User: The target is holo-[acyl-carrier-protein] synthase from Bacillaceae.

Target sequence: MIIGIGIDLVEIPRIKGIIENKGSHFLQKVFTQKELAGAPLNPQRKIEYLAGRFAGKEAVAKAFGTGIGKQLNWKDIEISSLDSGKPIVVIKSTEVEKENLTIHISISHTKTIAIAKVIIEQI

Starting nanobody, numbered sequentially along the chain: QVQLQESGGGLVQPGGSLTLSCAASGYTFSDHEMGWFRQAPGKENEGVAAIFTDEGLTTYADSVKGRFTISRDNAKDTVYLRMNSLKPEDTAIYYCASSNDPGFLFLGNDYWGQGTQVTVSS

Folding the sequences together gives this model.
């Protein structure tokens, strides 16, 4: 049974601007070390990757109905990749119900826009 | 004063191997993300490999994946790039890079060494 849906769209130039202006503070606040280590080395592709994960975290929080906050903060949501490159969601918070849930995510982008869609399914 | 000193470059035949070293000083080495980038004549800088403060977290450019290995020795404040199966296309100046902000490497404000030349002769 589907119990939540979330979608988020972010302009990639906005993420680039935040990185350029707030630098490491933004990266360390939003992303886990595993997410950062999974990013491409090429700066443009890294920004696209980070924008996609940013949108993904927002979409996850919307699907839970909490938004990004005390119950479910940026680093409580880790978007890893399988060996195939498929994104997967790991929830690290103990303050949200996550037992018997499957979290589906898809991420896509153009040169200027990243979008993520999340569906939470109860088994 | 962060200081990075590369070594181990040289001339090598195609299919050969080389190991680059980068000795670091002037900071707490274990807190930094380390990496290598290269610049070939007429080409833009290319990030080659990076290694996080957690030594098991590494990233490689597609052009070198499976051939190059980055590692670090925090007891010696040194990062290494082991390069196998070298190709003429790998000819470049190789620079060691350091960032005290993991994830920020190659996005700006990195510390760089002076570079070491690697030449793969045809």
């Amino acid at each position: 049974m589907i119990i939540g849906i979330g979608i988020d769209l972010v302009e990639i130039p906005r993420i680039k601007g935040i990185i350029e202006n707030k630098g490491s503070h933004f990266l360390q606040k939003v992303f886990t070390q595993k997410e950062l280590a999974g990013a491409p080395l090429n700066p443009q592709r890294k920004i696209e990757y980070l924008a996609g994960r940013f949108a993904g975290k927002e979409a996850v929080a919307k699907a839970f109905g909490t938004g990004i906050g005390k119950q479910l903060n940026w680093k409580d949501i880790e978007i890893s990749s399988l060996d195939s490159g498929k994104p997967i969601v790991v929830i690290k918070s103990t303050e949200v119900e996550k037992e018997n849930l499957t979290i589906h995510i898809s991420i896509s982008h153009t040169k200027t826009i990243a979008i993520a869609k999340v569906i939470i399914e109860q088994i | 004063q962060v200081q990075l000193q590369e070594s181990g470059g040289g001339l090598v035949q195609p299919g050969g191997s080389l190991t680059l070293s980068c000795a670091a000083s002037g900071y707490t080495f274990s807190d930094h993300e380390m990496g290598w980038f290269r610049q070939a004549p007429g080409k833009e800088n290319e990030g080659v490999a990076a290694i996080f403060t957690d030594e098991g977290l590494t990233t490689y450019a597609d052009s070198v994946k499976g051939r190059f290995t980055i590692s670090r020795d925090n007891a010696k404040d040194t990062v290494y790039l082991r390069m196998n199966s070298l190709k003429p296309e790998d000819t470049a100046i190789y620079y060691c890079a350091s960032s005290n902000d993991p994830g920020f490497l190659f996005l700006g404000n990195d510390y760089w060494g002076q570079g070491t030349q690697v030449t793969v002769s045809s």

Model: The structures are predictions, and every change in binding is computed from them rather than measured.

User: What happens with glycine in place of the binder's Phe52 and isoleucine in place of Pro102?

Model: This candidate is expected to be a weaker binder than the start. In CDR2, Phe52 rests against the target's helical residues Gln33, Leu36 and Ala37. Glycine keeps no steady contact, and the binder's Leu57 also loses Gln33. In CDR3, position 102 trades a backbone hydrogen bond to target Gln28 for packing against Leu36. Either mutation could be responsible.

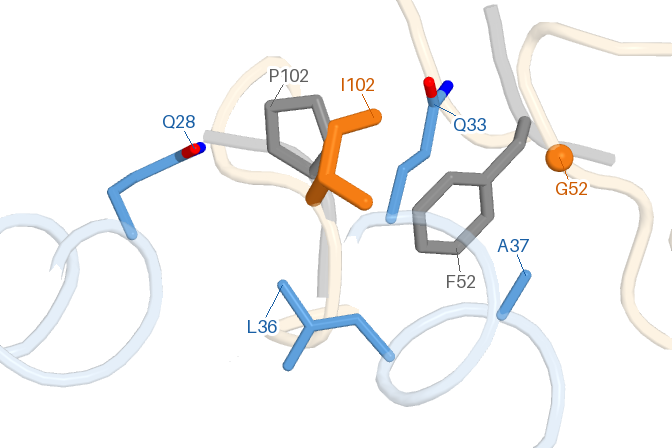
Gly52 and Ile102 near target Gln28, Gln33, Leu36 and Ala37, with old side chains gray, new ones orange and target residues blue. Only one of the repeated predictions is pictured each time, with dashes for its possible hydrogen bonds; a bond that most other predictions lack is treated as absent in the text.

User: What about proline in place of Gly103 and leucine in place of Phe104?

Model: The pair is computed to be unfavorable. Gly103's backbone hydrogen bond to target Lys46 gives way to a proline contact with Ser24. Phe104 covers the target's Ile19, Gly23, Ser24 and Leu27, whereas the leucine meets Leu36 and Lys46. That shift suggests a rearranged loop, though the two mutations' effects aren't separated here.

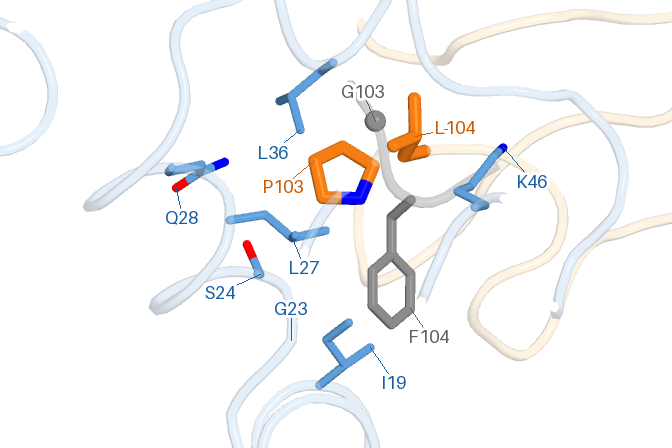
Pro103 and Leu104 with target residues including Ser24, Leu27, Leu36 and Lys46.

User: And tyrosine in place of Leu105?

Model: It is predicted to be deleterious. Leu105 hydrogen-bonds through its backbone to target Lys46, while tyrosine instead lies against Ile19, Leu27, Lys46, Ile47 and Leu50. Neighboring contacts shift, and the binder's Pro102 loses its bond to Gln28. The added packing apparently fails to repay the lost hydrogen bonds.

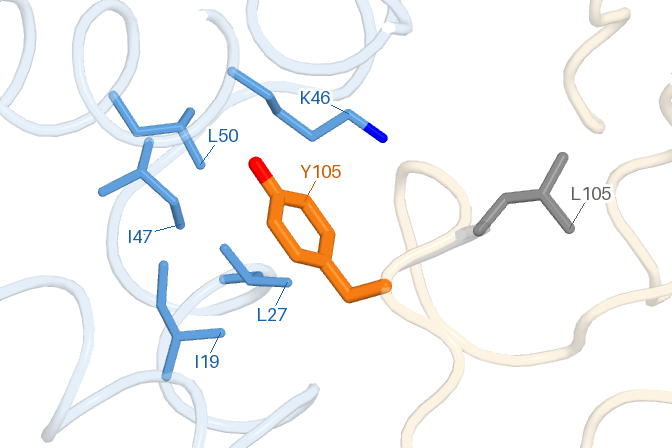
Tyrosine in place of Leu105, with target Ile19, Leu27, Lys46, Ile47 and Leu50.

User: How does lysine in place of Leu107 fare?

Model: It is predicted to destabilize the complex greatly. Leu107 sits against the target's Pro43 and Lys46, and with lysine the binder cannot be placed reliably. Putting a positive charge beside Lys46, where a hydrophobic contact used to be, is a plausible cause.

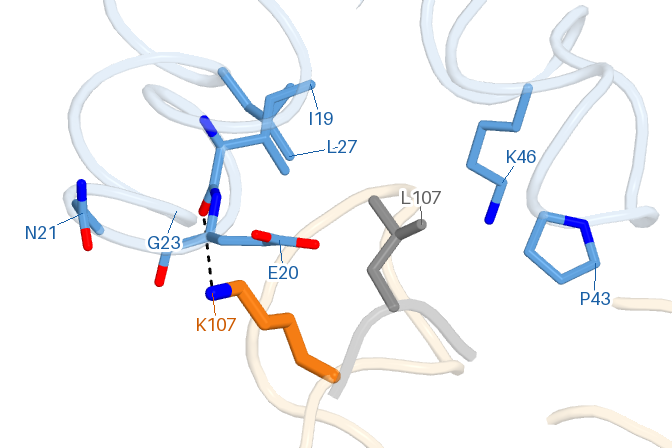
Lysine in place of Leu107, with target residues including Pro43 and Lys46.

User: What does serine in place of Leu57 do?

Model: A weaker binder is expected. Leucine reaches the target's Gln33 and Ala37, but serine only grazes Ala37. It is probably too short and polar to cover that helical surface.

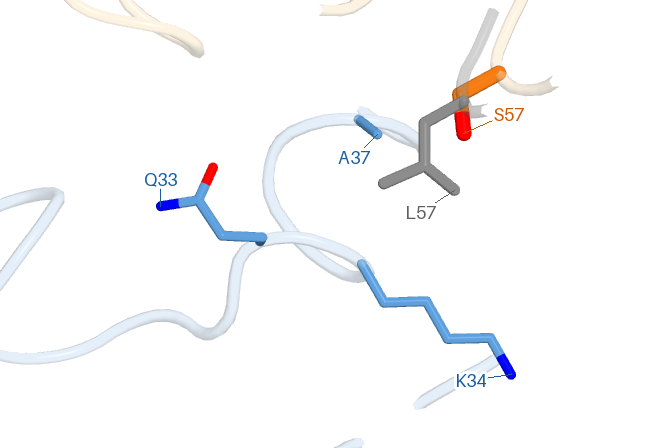
Serine in place of Leu57, beside target Gln33, Lys34 and Ala37.

User: And glutamine in place of Phe52?

Model: This is computed to be highly unfavorable. The ring's packing against target Gln33, Leu36 and Ala37 dwindles to faint contact with Gln33 and Ala37, and the binder's Leu57 again loses Gln33. A flexible amide seems a poor substitute for a broad hydrophobic ring.

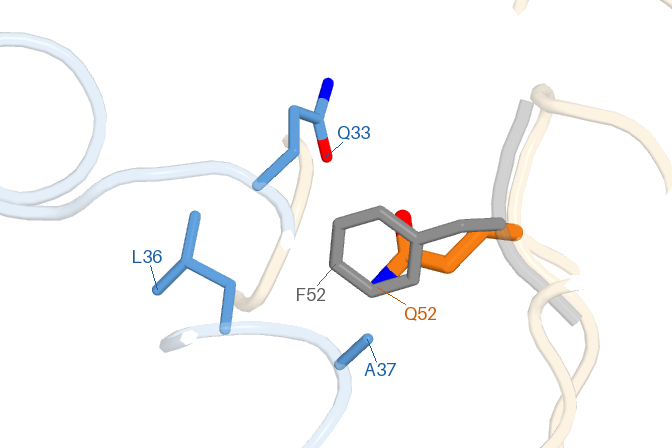
Glutamine in place of Phe52, beside target Gln33, Leu36 and Ala37.

User: What about proline in place of Phe104?

Model: The candidate is expected to be a much weaker binder. Proline keeps target Leu27 and adds Leu36, but gives up Ile19, Gly23 and Ser24. Despite new contacts elsewhere in the loop, the binder's Gly103 loses its bond to Lys46, and its Phe106 moves from target Leu41 to Ile19. Proline's constrained backbone may be reshaping CDR3.

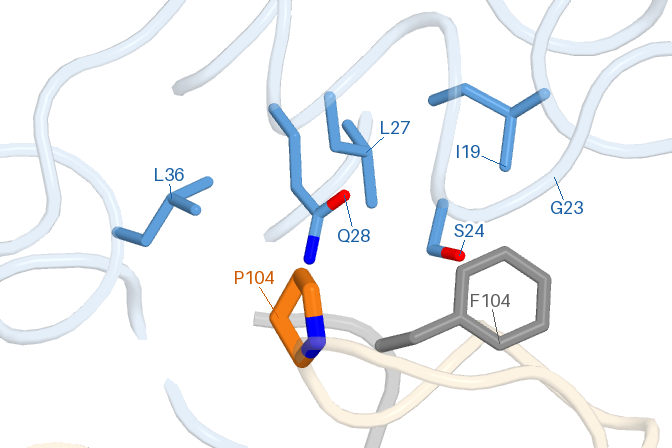
Proline in place of Phe104, with target residues including Ile19, Ser24, Leu27 and Leu36.

User: How about valine in place of Thr59?

Model: It is predicted to be strongly deleterious. Thr59 hydrogen-bonds to the backbone of target Ala37 and leans on Leu41 in the adjoining loop. The valine candidate has no dependable binding pose. Since valine is similar in shape but lacks the hydroxyl, that hydrogen bond probably matters.

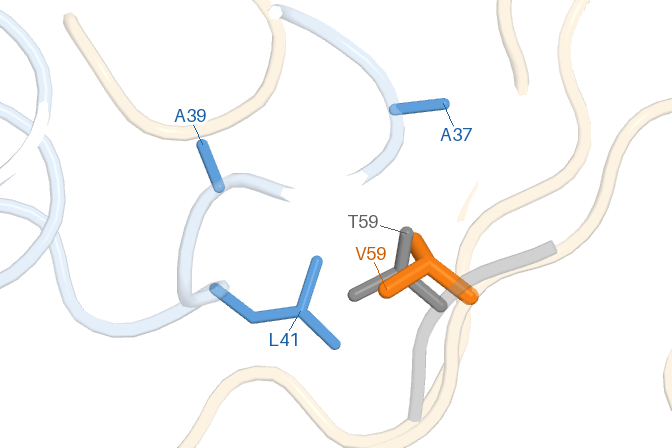
Valine in place of Thr59, near target Ala37, Ala39 and Leu41.

User: And isoleucine in place of Thr59 with tyrosine in place of Leu105?

Model: Together they are predicted to destabilize the complex severely. The original residues bond to target Ala37 and Lys46, respectively, and the new pose is too uncertain to interpret. Isoleucine also lacks a hydroxyl, and this tyrosine is computed to be unfavorable alone, so both may contribute.

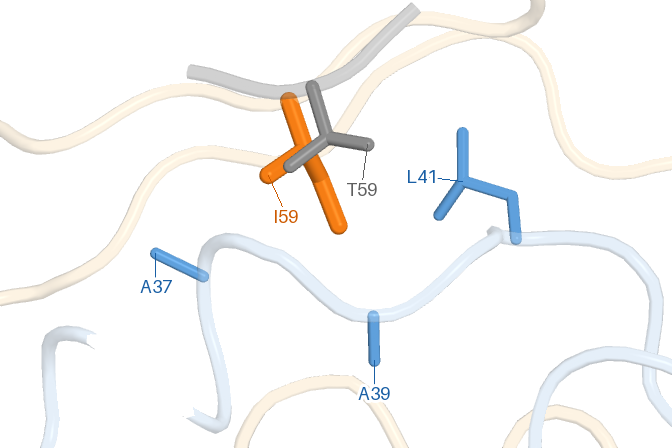
Isoleucine in place of Thr59, near target Ala37, Ala39 and Leu41.

User: What happens with leucine in place of Thr58 and asparagine in place of Pro102?

Model: This candidate is expected to be a stronger binder, and it replaces the start as the incumbent, carrying both mutations forward. Asn102 keeps the backbone bond to target Gln28 and adds a hydrogen bond to Gln33, although the binder's Phe52 stops packing against Gln33. Position 58 only brushes target Ala37 before and after. The new bond is a plausible explanation, but neither mutation is tested alone.

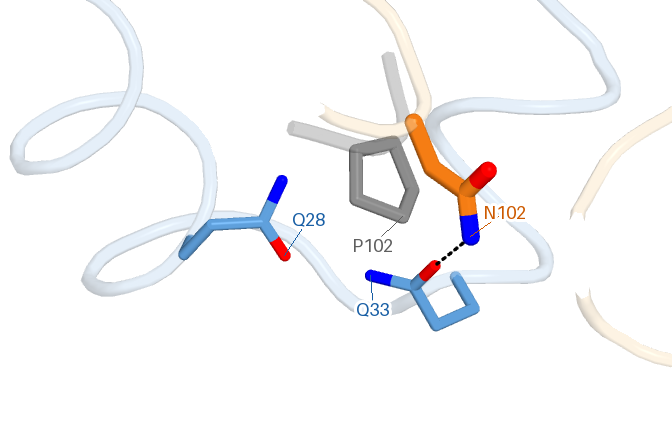
Asparagine in place of Pro102, with target Gln28 and Gln33.

User: On that incumbent, what about serine in place of Leu57 and isoleucine in place of Leu105?

Model: The combination is computed to be very unfavorable. Leu57 covers target Gln33 and Ala37, and Leu105 bonds to Lys46, but no trustworthy pose emerges after the mutations. Serine may cost packing as before, and isoleucine's branching near the backbone might disturb the loop.

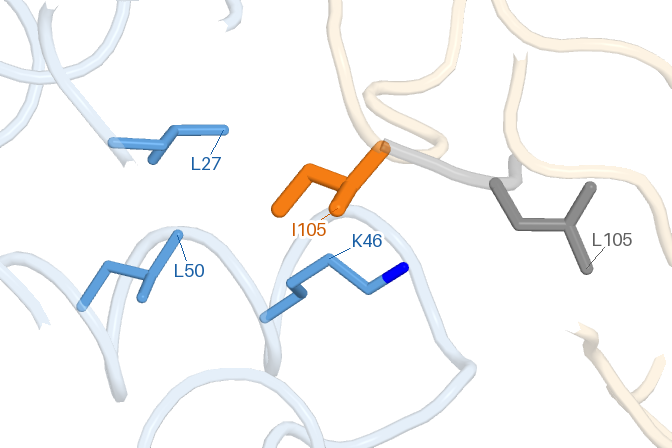
Isoleucine in place of Leu105, near target Leu27, Lys46 and Leu50.

User: And asparagine in place of Asp54 with valine in place of Leu57?

Model: A far weaker binder than the incumbent is expected. Asp54 only skims target Gln33, while Leu57 packs against it and Ala37. Valine may lack the reach, but the candidate's placement is uncertain and the loss of aspartate's charge could also matter.

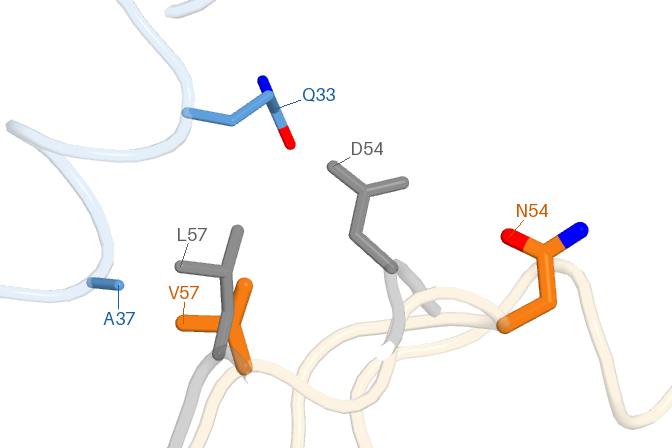
Asn54 and Val57 overlaid on the incumbent's pose, near target Gln33 and Ala37.

User: What does asparagine in place of Gly103 do?

Model: It is predicted to be severely deleterious. Glycine's backbone bonds to target Lys46, and with asparagine there is no reliable arrangement to inspect. The loop may need glycine's small size or backbone freedom, which would also fit the candidate with proline here.

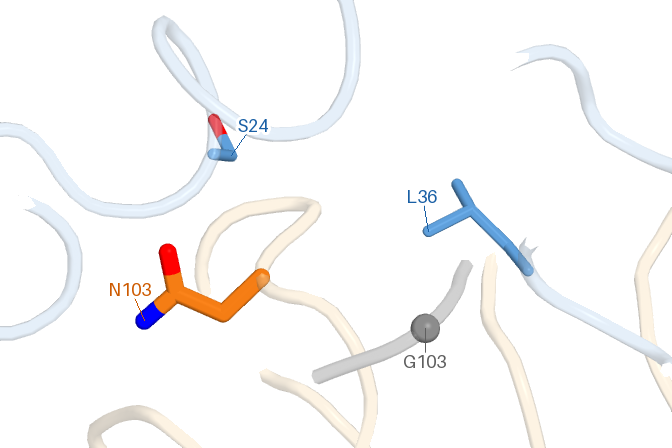
Asparagine in place of Gly103, overlaid on the incumbent's pose near target Ser24 and Leu36.

User: How about leucine in place of Phe104 by itself?

Model: The mutation is predicted to be beneficial, and it joins the incumbent. Leucine keeps the ring's contacts with target Gly23, Ser24 and Leu27, while the binder's Asp101 gains packing against Gln28. A smaller hydrophobic side chain may let the loop settle more snugly. This points to the proline at 103 as the problem in the earlier pairing, although positions 58 and 102 also differ now.

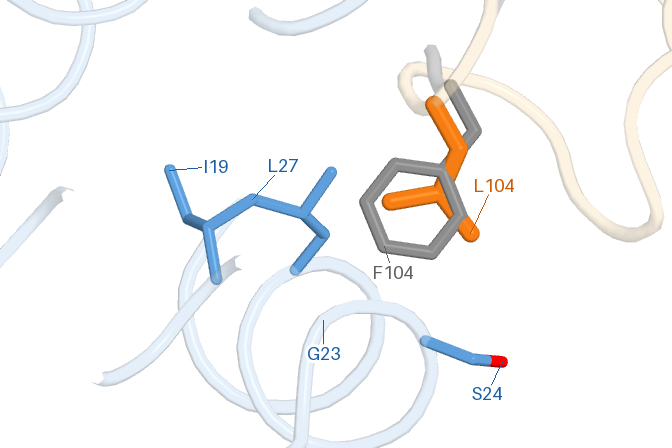
Leucine in place of Phe104, with target Ile19, Gly23, Ser24 and Leu27.

User: And tryptophan in place of Ala50 with methionine in place of Thr59?

Model: They are predicted to destabilize the complex greatly. Ala50 lightly touches target Leu41, where Thr59 also packs while bonding to Ala37. The new contacts cannot be assigned with confidence, but tryptophan may crowd the site and methionine has no hydroxyl.

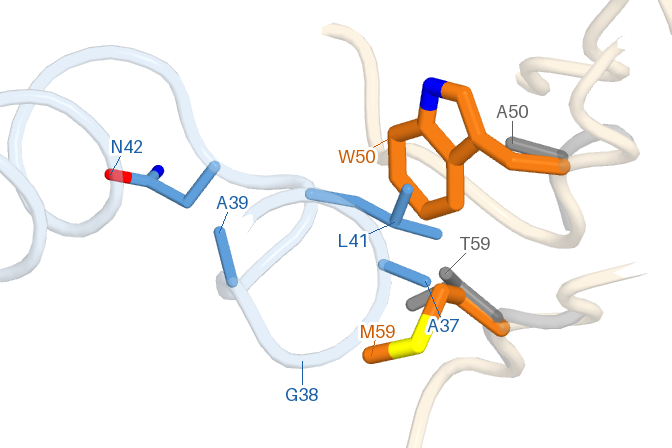
Trp50 and Met59 overlaid on the incumbent's pose, near target residues including Ala37 and Leu41.

User: What about asparagine in place of Thr59 and leucine in place of Asn102?

Model: This is computed to be unfavorable. Asn59 bonds to the backbone of target Gly38 and Ala39, replacing threonine's contacts with Ala37 and Leu41. Leu102 loses the bonds to target Gln28 and Gln33 and makes only glancing contacts. The binder's Asp101 and Leu104 also lose packing against Gln28 and Ser24, respectively. Either mutation may account for the cost.

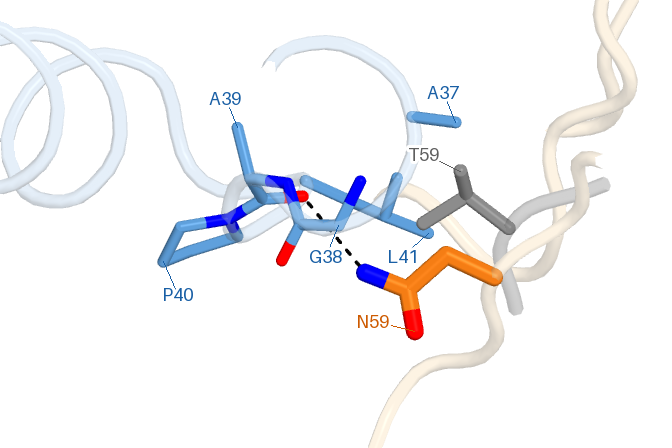
Asparagine in place of Thr59, beside target Ala37 through Leu41.

User: Which design comes out best, and what does this target want?

Model: The best has leucine in place of Thr58, asparagine in place of Pro102 and leucine in place of Phe104. Its interface is confidently predicted, and it is expected to be a much stronger binder than the start.

Final sequence: QVQLQESGGGLVQPGGSLTLSCAASGYTFSDHEMGWFRQAPGKENEGVAAIFTDEGLLTYADSVKGRFTISRDNAKDTVYLRMNSLKPEDTAIYYCASSNDNGLLFLGNDYWGQGTQVTVSS

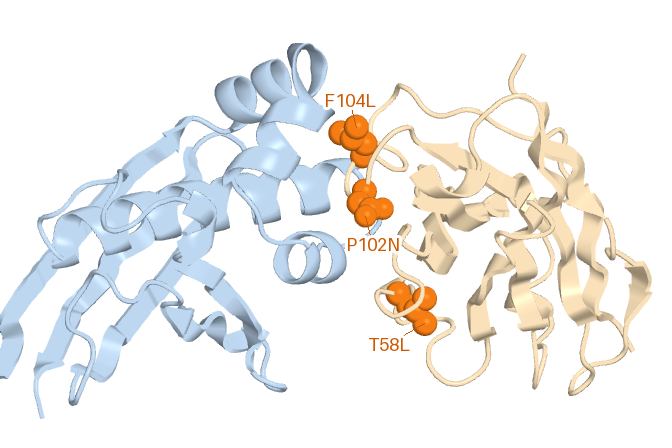
The final complex, with the target pale blue, the binder pale orange and the mutated side chains as orange spheres.

In CDR2, the predictions favor large hydrophobic side chains, Phe52 and Leu57, over the target's Gln33, Leu36 and Ala37, along with Thr59's hydroxyl at the Ala37 backbone.

In CDR3, they favor hydrogen bonds from Asp101 to target Ser24, from Asn102 to Gln28 and Gln33, and from the Gly103 and Leu105 backbones to Lys46. Hydrophobic packing surrounds these: Leu104 against the target's Gly23, Ser24 and Leu27, Phe106 against Leu41, and Leu107 against Pro43, Lys46 and Ile47. Asp101 and Phe106 are never varied, so their roles rest on contacts alone.

The predictions disfavor small or polar replacements at 52 and 57, giving up Thr59 or Gly103, proline at 104, tyrosine at 105 and lysine at 107.